# A helical minibinder against a bacterial GNAT acetyltransferase

The surface covered by the binder comprised two target helices and the loop between them. It combined exposed aliphatic side chains with hydroxyl and amide groups, and acidic residues lay on both the helices and the loop. The target was a bacterial acetyltransferase of the GNAT family, possibly represented by a single domain, and the binder was a helical protein of 63 residues.

Target sequence: MQATTTDLTKIITLKLAMFEAAGVANLLADNAASIILDDYLKMYAEGTATHFIAREGDEIIAIAGAFIKNDLPYRYFKNPVYGFIGDVYTRPDCRRRGLATSLTHRVLDWFRGQGITEVRLLASKEAAPIYKELGFRYNDEMVLELNS

Starting binder sequence: MSVLEEARDLVRRLRERYPDNGEVQRSGERDEKLIEQYADNPEIIRIILELYELYLKKKGLIP

Computed backbone of the complex, before any changes:
Amino acid sequence: MQATTTDLTKIITLKLAMFEAAGVANLLADNAASIILDDYLKMYAEGTATHFIAREGDEIIAIAGAFIKNDLPYRYFKNPVYGFIGDVYTRPDCRRRGLATSLTHRVLDWFRGQGITEVRLLASKEAAPIYKELGFRYNDEMVLELNS
Amino acid sequence: MSVLEEARDLVRRLRERYPDNGEVQRSGERDEKLIEQYADNPEIIRIILELYELYLKKKGLIP
């Protein structure tokens, strides 16, 4: 089902759990939840973001986020926006039920309804086969860390 | 007491209780601004308060 503002406490809590599980929580600002909330409230109001959620009782057990982005250089292209899939997380005890795939399909349908023709994401090694089956391919992006 | 007053009070009390804690001061200043930005929306203020309480509990600053 599509999230509303009243779901944001639980959505943000799951996002933070995702960072913890990935071992990268140390990258977050102090009380990052409030920064995330402010961003998501603005994007929800603008119609440039949404989430799809899976529930079990009163609990949200899986999420997938859809974000419409218009950063450089895309602002001056004929198709200046693209979709980004983020916040894909399933509670560890609820995995292997197809929830991530199901919610990703809902995100893709939402993007189609917004007129989005290009969708991007960052995939873990574990998730990459799922996205390849959906038709995702790697692009030419390269990464250099300057502080080693 | 209103949820707005609860949120204002909690942030203020934590900043006063931990005046030399940089993390509390930086996050508290940001949250005070956020509370005032959404002051007319009690549903959003409750979300701010819930997330602040979760943060403080994780840091061991409240029970």

All structures and binding effects described here were computed, and experiments might show otherwise.

In the starting design, binder helix 2 ran from the target loop at Asp30 and Asn31 along the following target helix, past Ser34, Ile35, Asp38 and Leu41. Binder helix 3 covered target Thr5, Thr9, Ile12, Ala33 and Leu37 and reached target Glu20. Each variant was made from the best design so far, termed the incumbent, and compared with it. Mutations always refer to the binder.

## The paired binding helices

The first variant was D31T/I44Y. Binder Asp31 had hydrogen-bonded to target Asn31 and Ser34, while binder Ile44 had rested against target Leu41. According to the model, the pair likely diminished binding, and it was discarded. The variant could not be placed reliably on the target. Threonine may have failed to reproduce the carboxylate's hydrogen bonds, or tyrosine may have been too bulky beside Leu41.

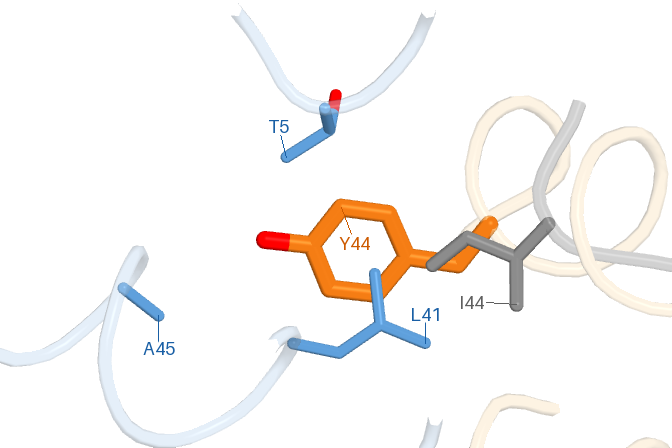
The I44Y site near target Thr5, Leu41 and Ala45, with the old side chain in gray, the new one in orange and target residues in blue. Each close-up shows one of several predicted models, with close polar atoms joined by dashes; the discussion ignores those that don't recur across predictions.

Y52S replaced a helix 3 tyrosine that had only grazed target Asn31. Predicted affinity was far lower than the incumbent's, and no dependable binding geometry emerged. So marginal a contact did not explain the loss, although the aromatic ring may have supported the binder's own helical packing.

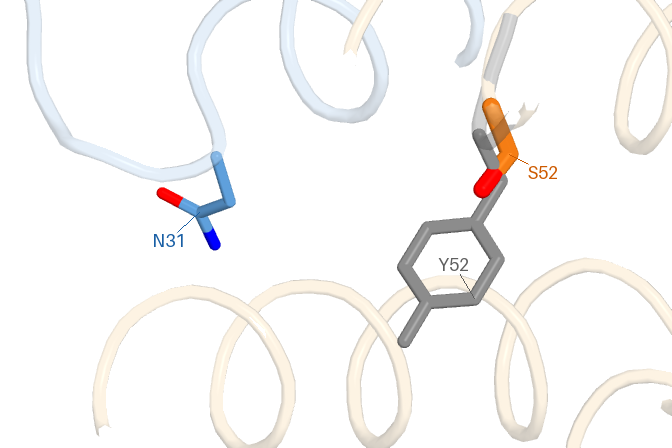
The Y52S site beside target Asn31.

Q37K/I47P altered binder Gln37, which had lightly brushed target Asp38 and Lys42, and binder Ile47, which had packed against target Thr5 and Leu37. Introduced into the incumbent, the change was predicted to impair binding severely, leaving the arrangement of the complex uncertain. Proline lacks the amide hydrogen needed for helical hydrogen bonding, so distortion of helix 3 was plausible, but this variant did not separate the mutations.

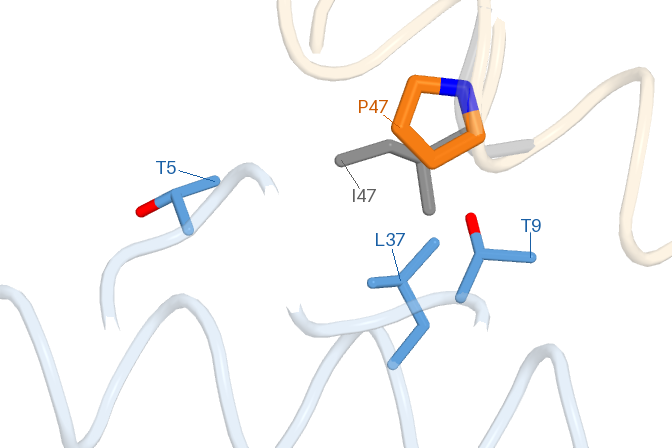
I47P laid onto the earlier design's pose, with target Thr5, Thr9 and Leu37.

## Helix 2 and the target aspartates

In S27D/R30G, both mutations faced the target loop. Binder Ser27 had lain against target Asp30, and binder Arg30 had hydrogen-bonded to that residue's backbone while leaning on target Ile35. The double substitution greatly reduced predicted affinity, and its contacts could not be assigned with confidence. A new carboxylate could have been repelled by target Asp30, while glycine would have removed the arginine's side-chain contacts and loosened the helix.

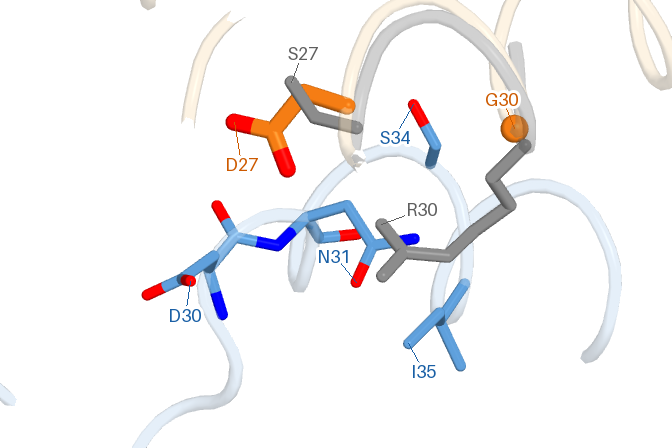
R30G and S27D with target Asp30, Asn31, Ser34 and Ile35.

R26N/R30K changed binder Arg26, which had formed a salt bridge with target Asp30, and placed lysine at the position that had engaged the loop backbone and target Ile35. The model indicated that binding was likely weakened. Binder Asn26 made no persistent contact, and binder Lys30 only skimmed target Asp30. The lost salt bridge may have mattered, or lysine may have been a poor substitute for the broad, flat guanidinium group despite sharing its charge.

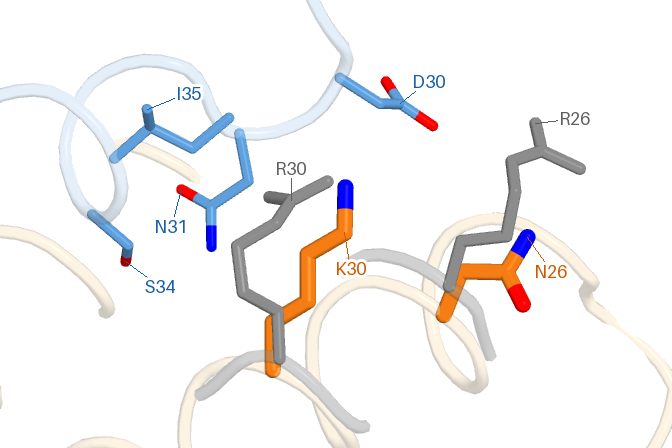
R30K and R26N with target Asp30, Asn31, Ser34 and Ile35.

R17K/Q37K combined a mutation at binder Arg17, a helix 1 residue without sustained target contact, with another at binder Gln37, on the fringe of target Asp38 and Lys42. Computed affinity was higher, and this variant became the incumbent. Binder Lys17 remained out of contact, whereas binder Lys37 formed a salt bridge with target Asp38. That charge pair offered the simplest explanation, though a contribution from R17K could not be excluded. The result also pointed toward proline as the liability in Q37K/I47P.

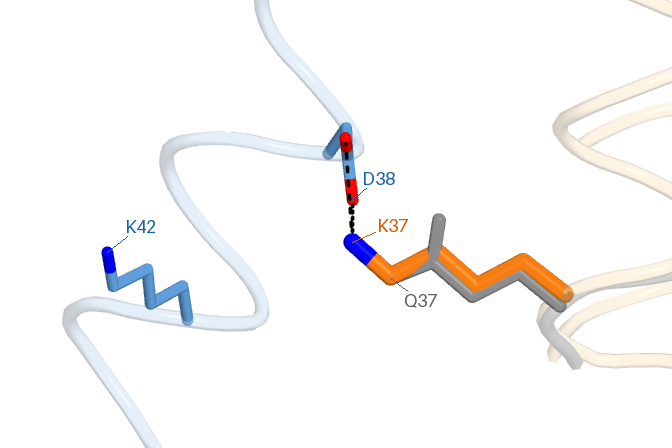
The Q37K site with target Asp38 and Lys42.

R30E/L34M was built on this new background, in which binder Arg30 had hydrogen-bonded to the backbone of target Asp30 and Asn31 and contacted Ile35. Binder Leu34 had sat against target Ser34 and Asp38. In the incumbent, these changes sharply impaired modelled binding, and no trustworthy placement was obtained. Reversing a charge beside an acidic loop was a likely cause, although the more flexible methionine might also have packed less well.

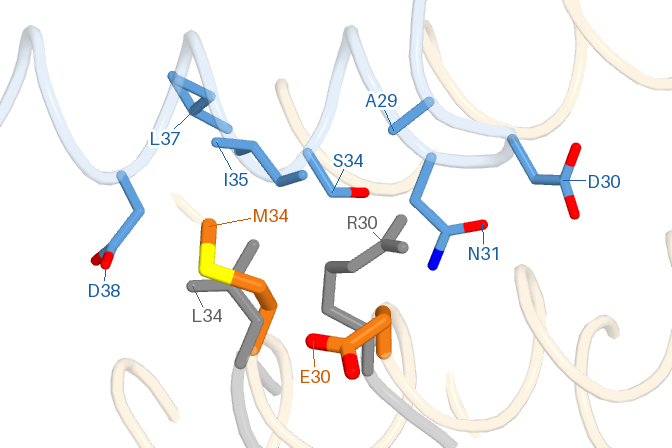
R30E and L34M with target residues including Asp30, Asn31, Ser34, Ile35 and Asp38.

## The loop-facing edge and the scaffold behind it

E23N/Y55Q replaced binder Glu23, which had touched target Asp30 despite their like charges, and binder Tyr55, which had packed against target Asn31. The substitutions were predicted to reduce affinity substantially, and the binder's position became uncertain. Any relief of charge repulsion was apparently outweighed, perhaps by loss of the aromatic surface or by asparagine's weaker preference for helices.

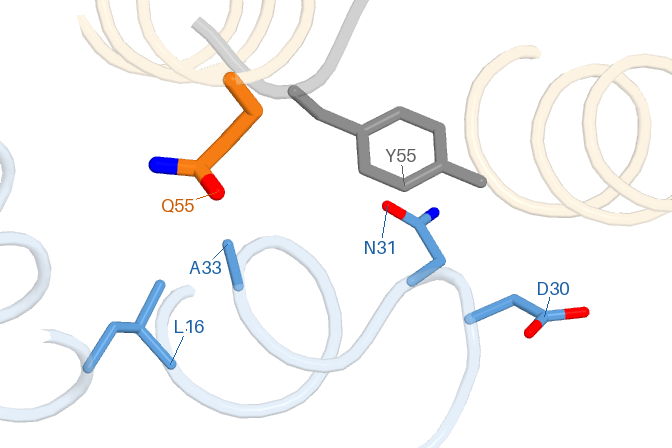
The Y55Q site with target Leu16, Asp30, Asn31 and Ala33.

L4K/L56A changed leucines in binder helices 1 and 3, neither of which had maintained contact with the target. By the model's account, the pair likely enhanced binding, and both mutations were carried forward. The new residues also stayed off the interface, but contacts shifted around target Asp30. It gained a hydrogen bond from binder Tyr55 and a salt bridge from binder Lys59, while losing its salt bridge to binder Arg26. A small adjustment of helix 3 might have been responsible, though neither mutation could be credited individually.

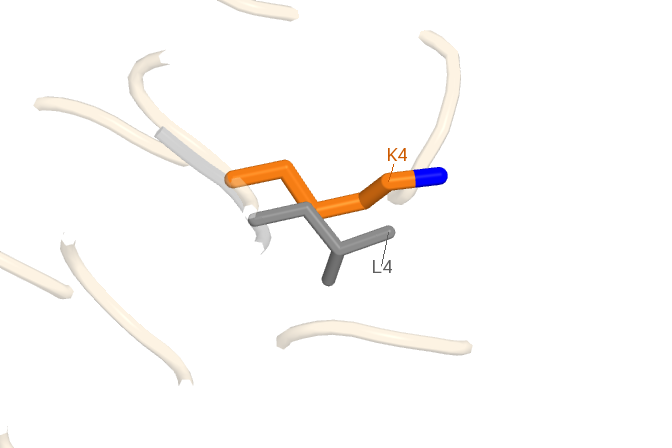
The L4K site, with no target residue near enough to be drawn.

R30Q/Y55S altered binder Arg30, which at this stage had rested on target Ile35, and binder Tyr55, which had hydrogen-bonded to target Asp30 and packed against both Asp30 and Asn31. Relative to the incumbent, expected affinity was much lower. No reliable complex was available for inspection, but the shorter side chains probably could not cover the loop and adjoining helix as arginine and tyrosine had.

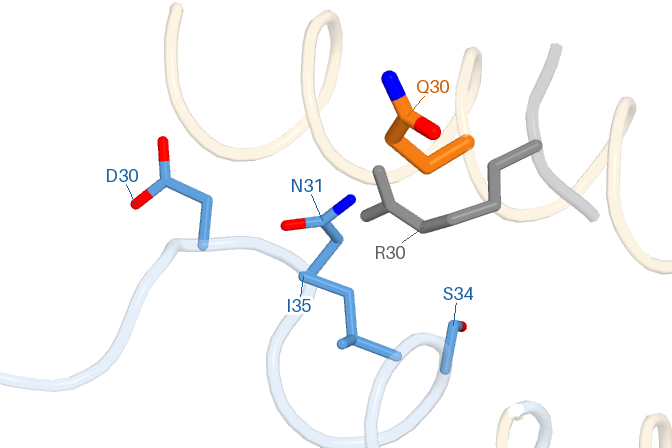
The R30Q site with target Asp30, Asn31, Ser34 and Ile35.

## Helix 3 against target Thr5 and Leu37

D31Y/I47N replaced binder Asp31, then hydrogen-bonded to target Ser34, and binder Ile47, seated against target Thr5 and Leu37. Placed in the incumbent, the pair strongly impaired predicted binding. Binder Tyr31 merely packed against target Ser34. Binder Asn47 still touched target Leu37 and formed hydrogen bonds to target Thr9 and the Thr5 backbone. Elsewhere, binder Glu23 and Arg30 lost their packing against target Asp30 and Ile35, respectively, and binder Tyr55 lost its hydrogen bond. The new polar contacts seemingly could not compensate for a poorer fit across the site.

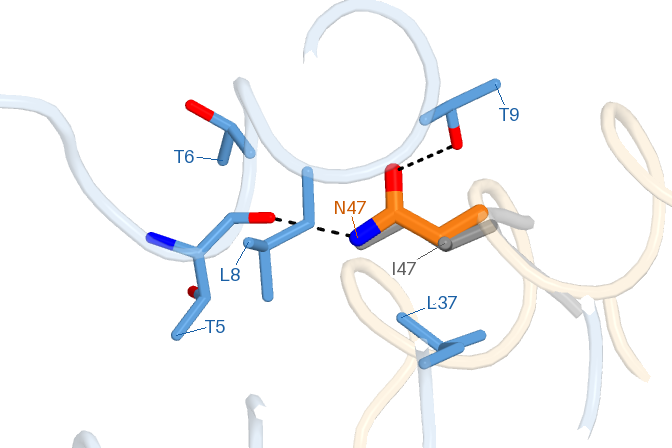
The I47N site with target Thr5, Thr6, Leu8, Thr9 and Leu37.

I47P was next made alone, at the same isoleucine adjoining target Thr5 and Leu37. The substitution markedly reduced computed affinity and left no well-defined complex. Proline was therefore sufficient for a large predicted loss, presumably through disturbance of the helix, loss of the isoleucine's packing, or both.

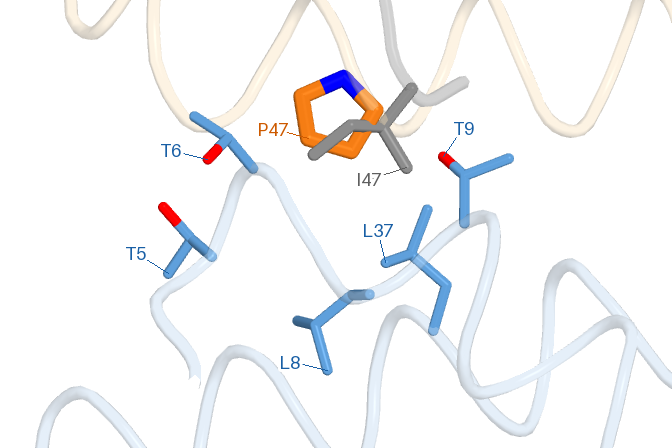
The I47P site with target Thr5, Thr6, Leu8, Thr9 and Leu37.

## The amino-terminal half of helix 2

G22P changed a glycine near the start of binder helix 2 that had made no lasting target contact. The model suggested that it likely strengthened binding, and it joined the incumbent. Binder Pro22 made no lasting contact either, so the interface did not explain the gain. Proline is often accommodated in a helix's first turn, where its missing amide hydrogen matters little, and it may have stiffened a flexible junction.

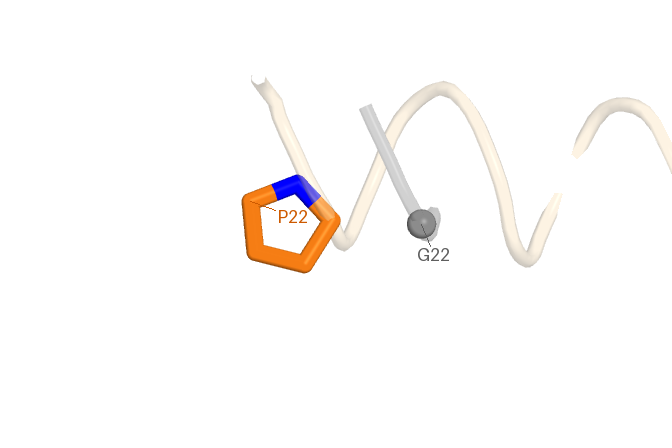
The G22P site, with no target residue within drawing distance.

R30L/E50Q altered binder Arg30, which had again engaged the target Asp30 backbone and Ile35, and binder Glu50, which had packed against and hydrogen-bonded to target Thr9. Predicted affinity fell far below the incumbent's. Binder Gln50 preserved the contacts with Thr9. Binder Leu30 instead lay against target Asn31 and Ser34 without the backbone hydrogen bond, and binder Ser27 lost contact with target Asp30. These changes implicated R30L more than E50Q, although neither was tested alone.

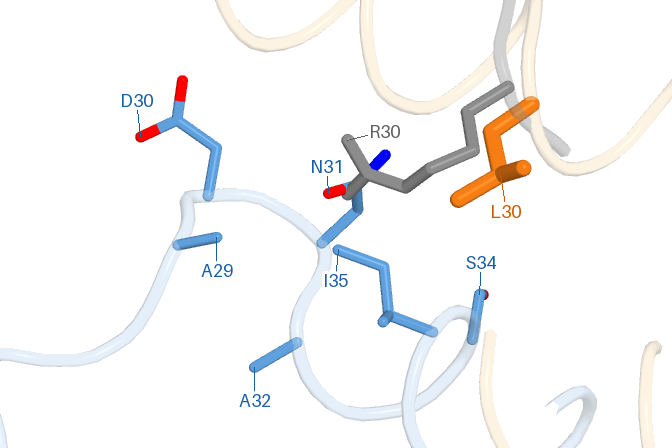
The R30L site with target Ala29, Asp30, Asn31, Ala32, Ser34 and Ile35.

R15K/S27A changed binder Arg15, which had no regular partner on the target, and binder Ser27, which had abutted target Asp30. Added to the incumbent, the pair boosted modelled binding and was retained. Binder Lys15 stayed off the interface, and binder Ala27 kept the contact with Asp30. The contacts gave no clear explanation, but alanine's strong helical preference may have steadied a position where a small side chain sufficed. The share due to R15K remained unknown.

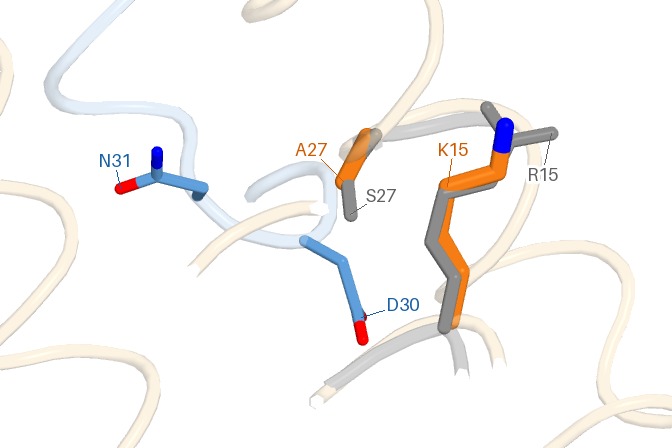
S27A and R15K, with target Asp30 and Asn31.

## Polar and apolar contacts on the target helices

V24N/Y38F replaced binder Val24, in glancing contact with target Asp30, and binder Tyr38, which had hydrogen-bonded to target Asp38 and packed against target Leu41. The substitutions greatly reduced expected affinity. Binder Asn24 remained peripheral, while binder Phe38 kept the packing but lacked the hydroxyl needed for the hydrogen bond. Binder Tyr55 also lost its bond to target Asp30. The missing tyrosine-to-carboxylate bonds were a plausible cause, though V24N might also have disturbed the binder's fold.

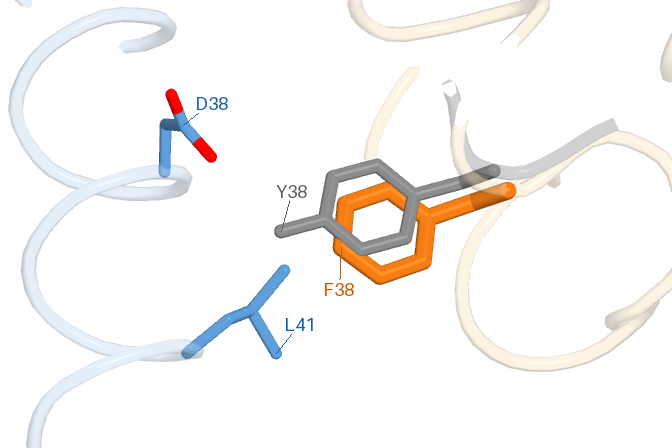
The Y38F site with target Asp38 and Leu41.

D31N/L51E changed binder Asp31, hydrogen-bonded to target Asn31 and Ser34, and binder Leu51, nestled among target Thr9, Ile12, Ala33 and Leu37. From the model's assessment, binding was likely much diminished. Binder Asn31 kept only the bond to target Asn31, and binder Glu51 retained packing only with target Ala33 and Leu37. Binder Arg26 regained its salt bridge to target Asp30, but binder Tyr55 disengaged from that aspartate, and the contact made by binder Ala27 moved to target Asn31. Burying a carboxylate in a largely apolar patch was probably costly, with the lost bond to Ser34 a possible further penalty.

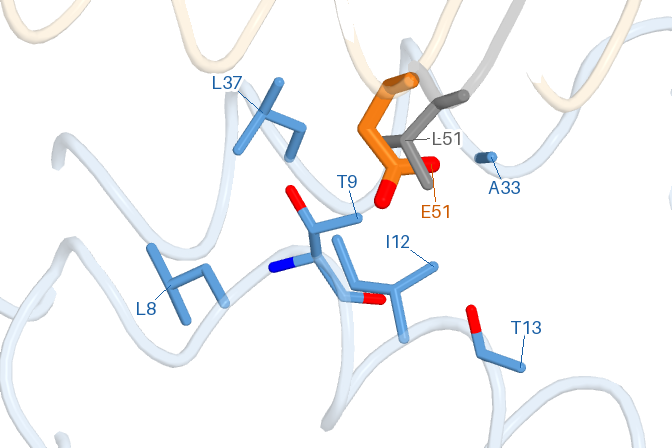
The L51E site with target Leu8, Thr9, Ile12, Thr13, Ala33 and Leu37.

## The interface as a whole

The best design was the incumbent established by R15K/S27A, which carried L4K/R15K/R17K/G22P/S27A/Q37K/L56A relative to the start. Its predicted binding was far better than that of the starting design, and its interface was modelled with confidence.

Final binder sequence: MSVKEEARDLVRRLKEKYPDNPEVQRAGERDEKLIEKYADNPEIIRIILELYELYAKKKGLIP

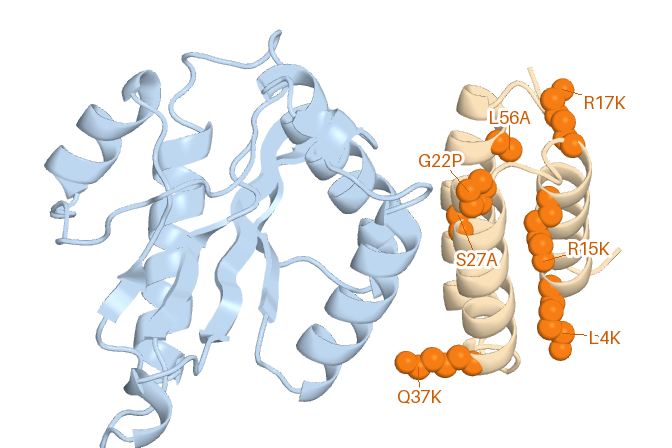
The whole final complex, with the target in pale blue, the binder in pale orange and side chains that differ from the start as orange spheres.

The predictions favored an aliphatic face on binder helix 3, with Ile44 against target Leu41, Ile47 against target Thr5 and Leu37, and Leu51 in the patch around target Ile12 and Ala33. Polar contacts bordered this face, joining binder Glu50 to target Thr9 and binder Lys58 to target Glu20. On helix 2, binder Asp31 bonded to target Asn31 and Ser34, while binder Leu34, Lys37 and Tyr38 offered target Asp38 packing, a positive charge and a hydroxyl donor.

Around target Asp30, the favored binder combined a small residue at position 27, arginine at 30, tyrosine at 55 and lysine at 59. Every variant that replaced binder Arg30 fared worse, although each carried a second mutation, and most other preferences likewise rested on paired changes. Single mutations supported proline at binder position 22, tyrosine over serine at 52 and isoleucine over proline at 47, suggesting that support for the helices mattered alongside direct contact. On the whole, the predictions favored avoiding proline or glycine within the binding stretches of the helices, new acidic residues facing the target loop, polar or charged side chains in the apolar patch, and loss of the tyrosines that bonded to the target's aspartates.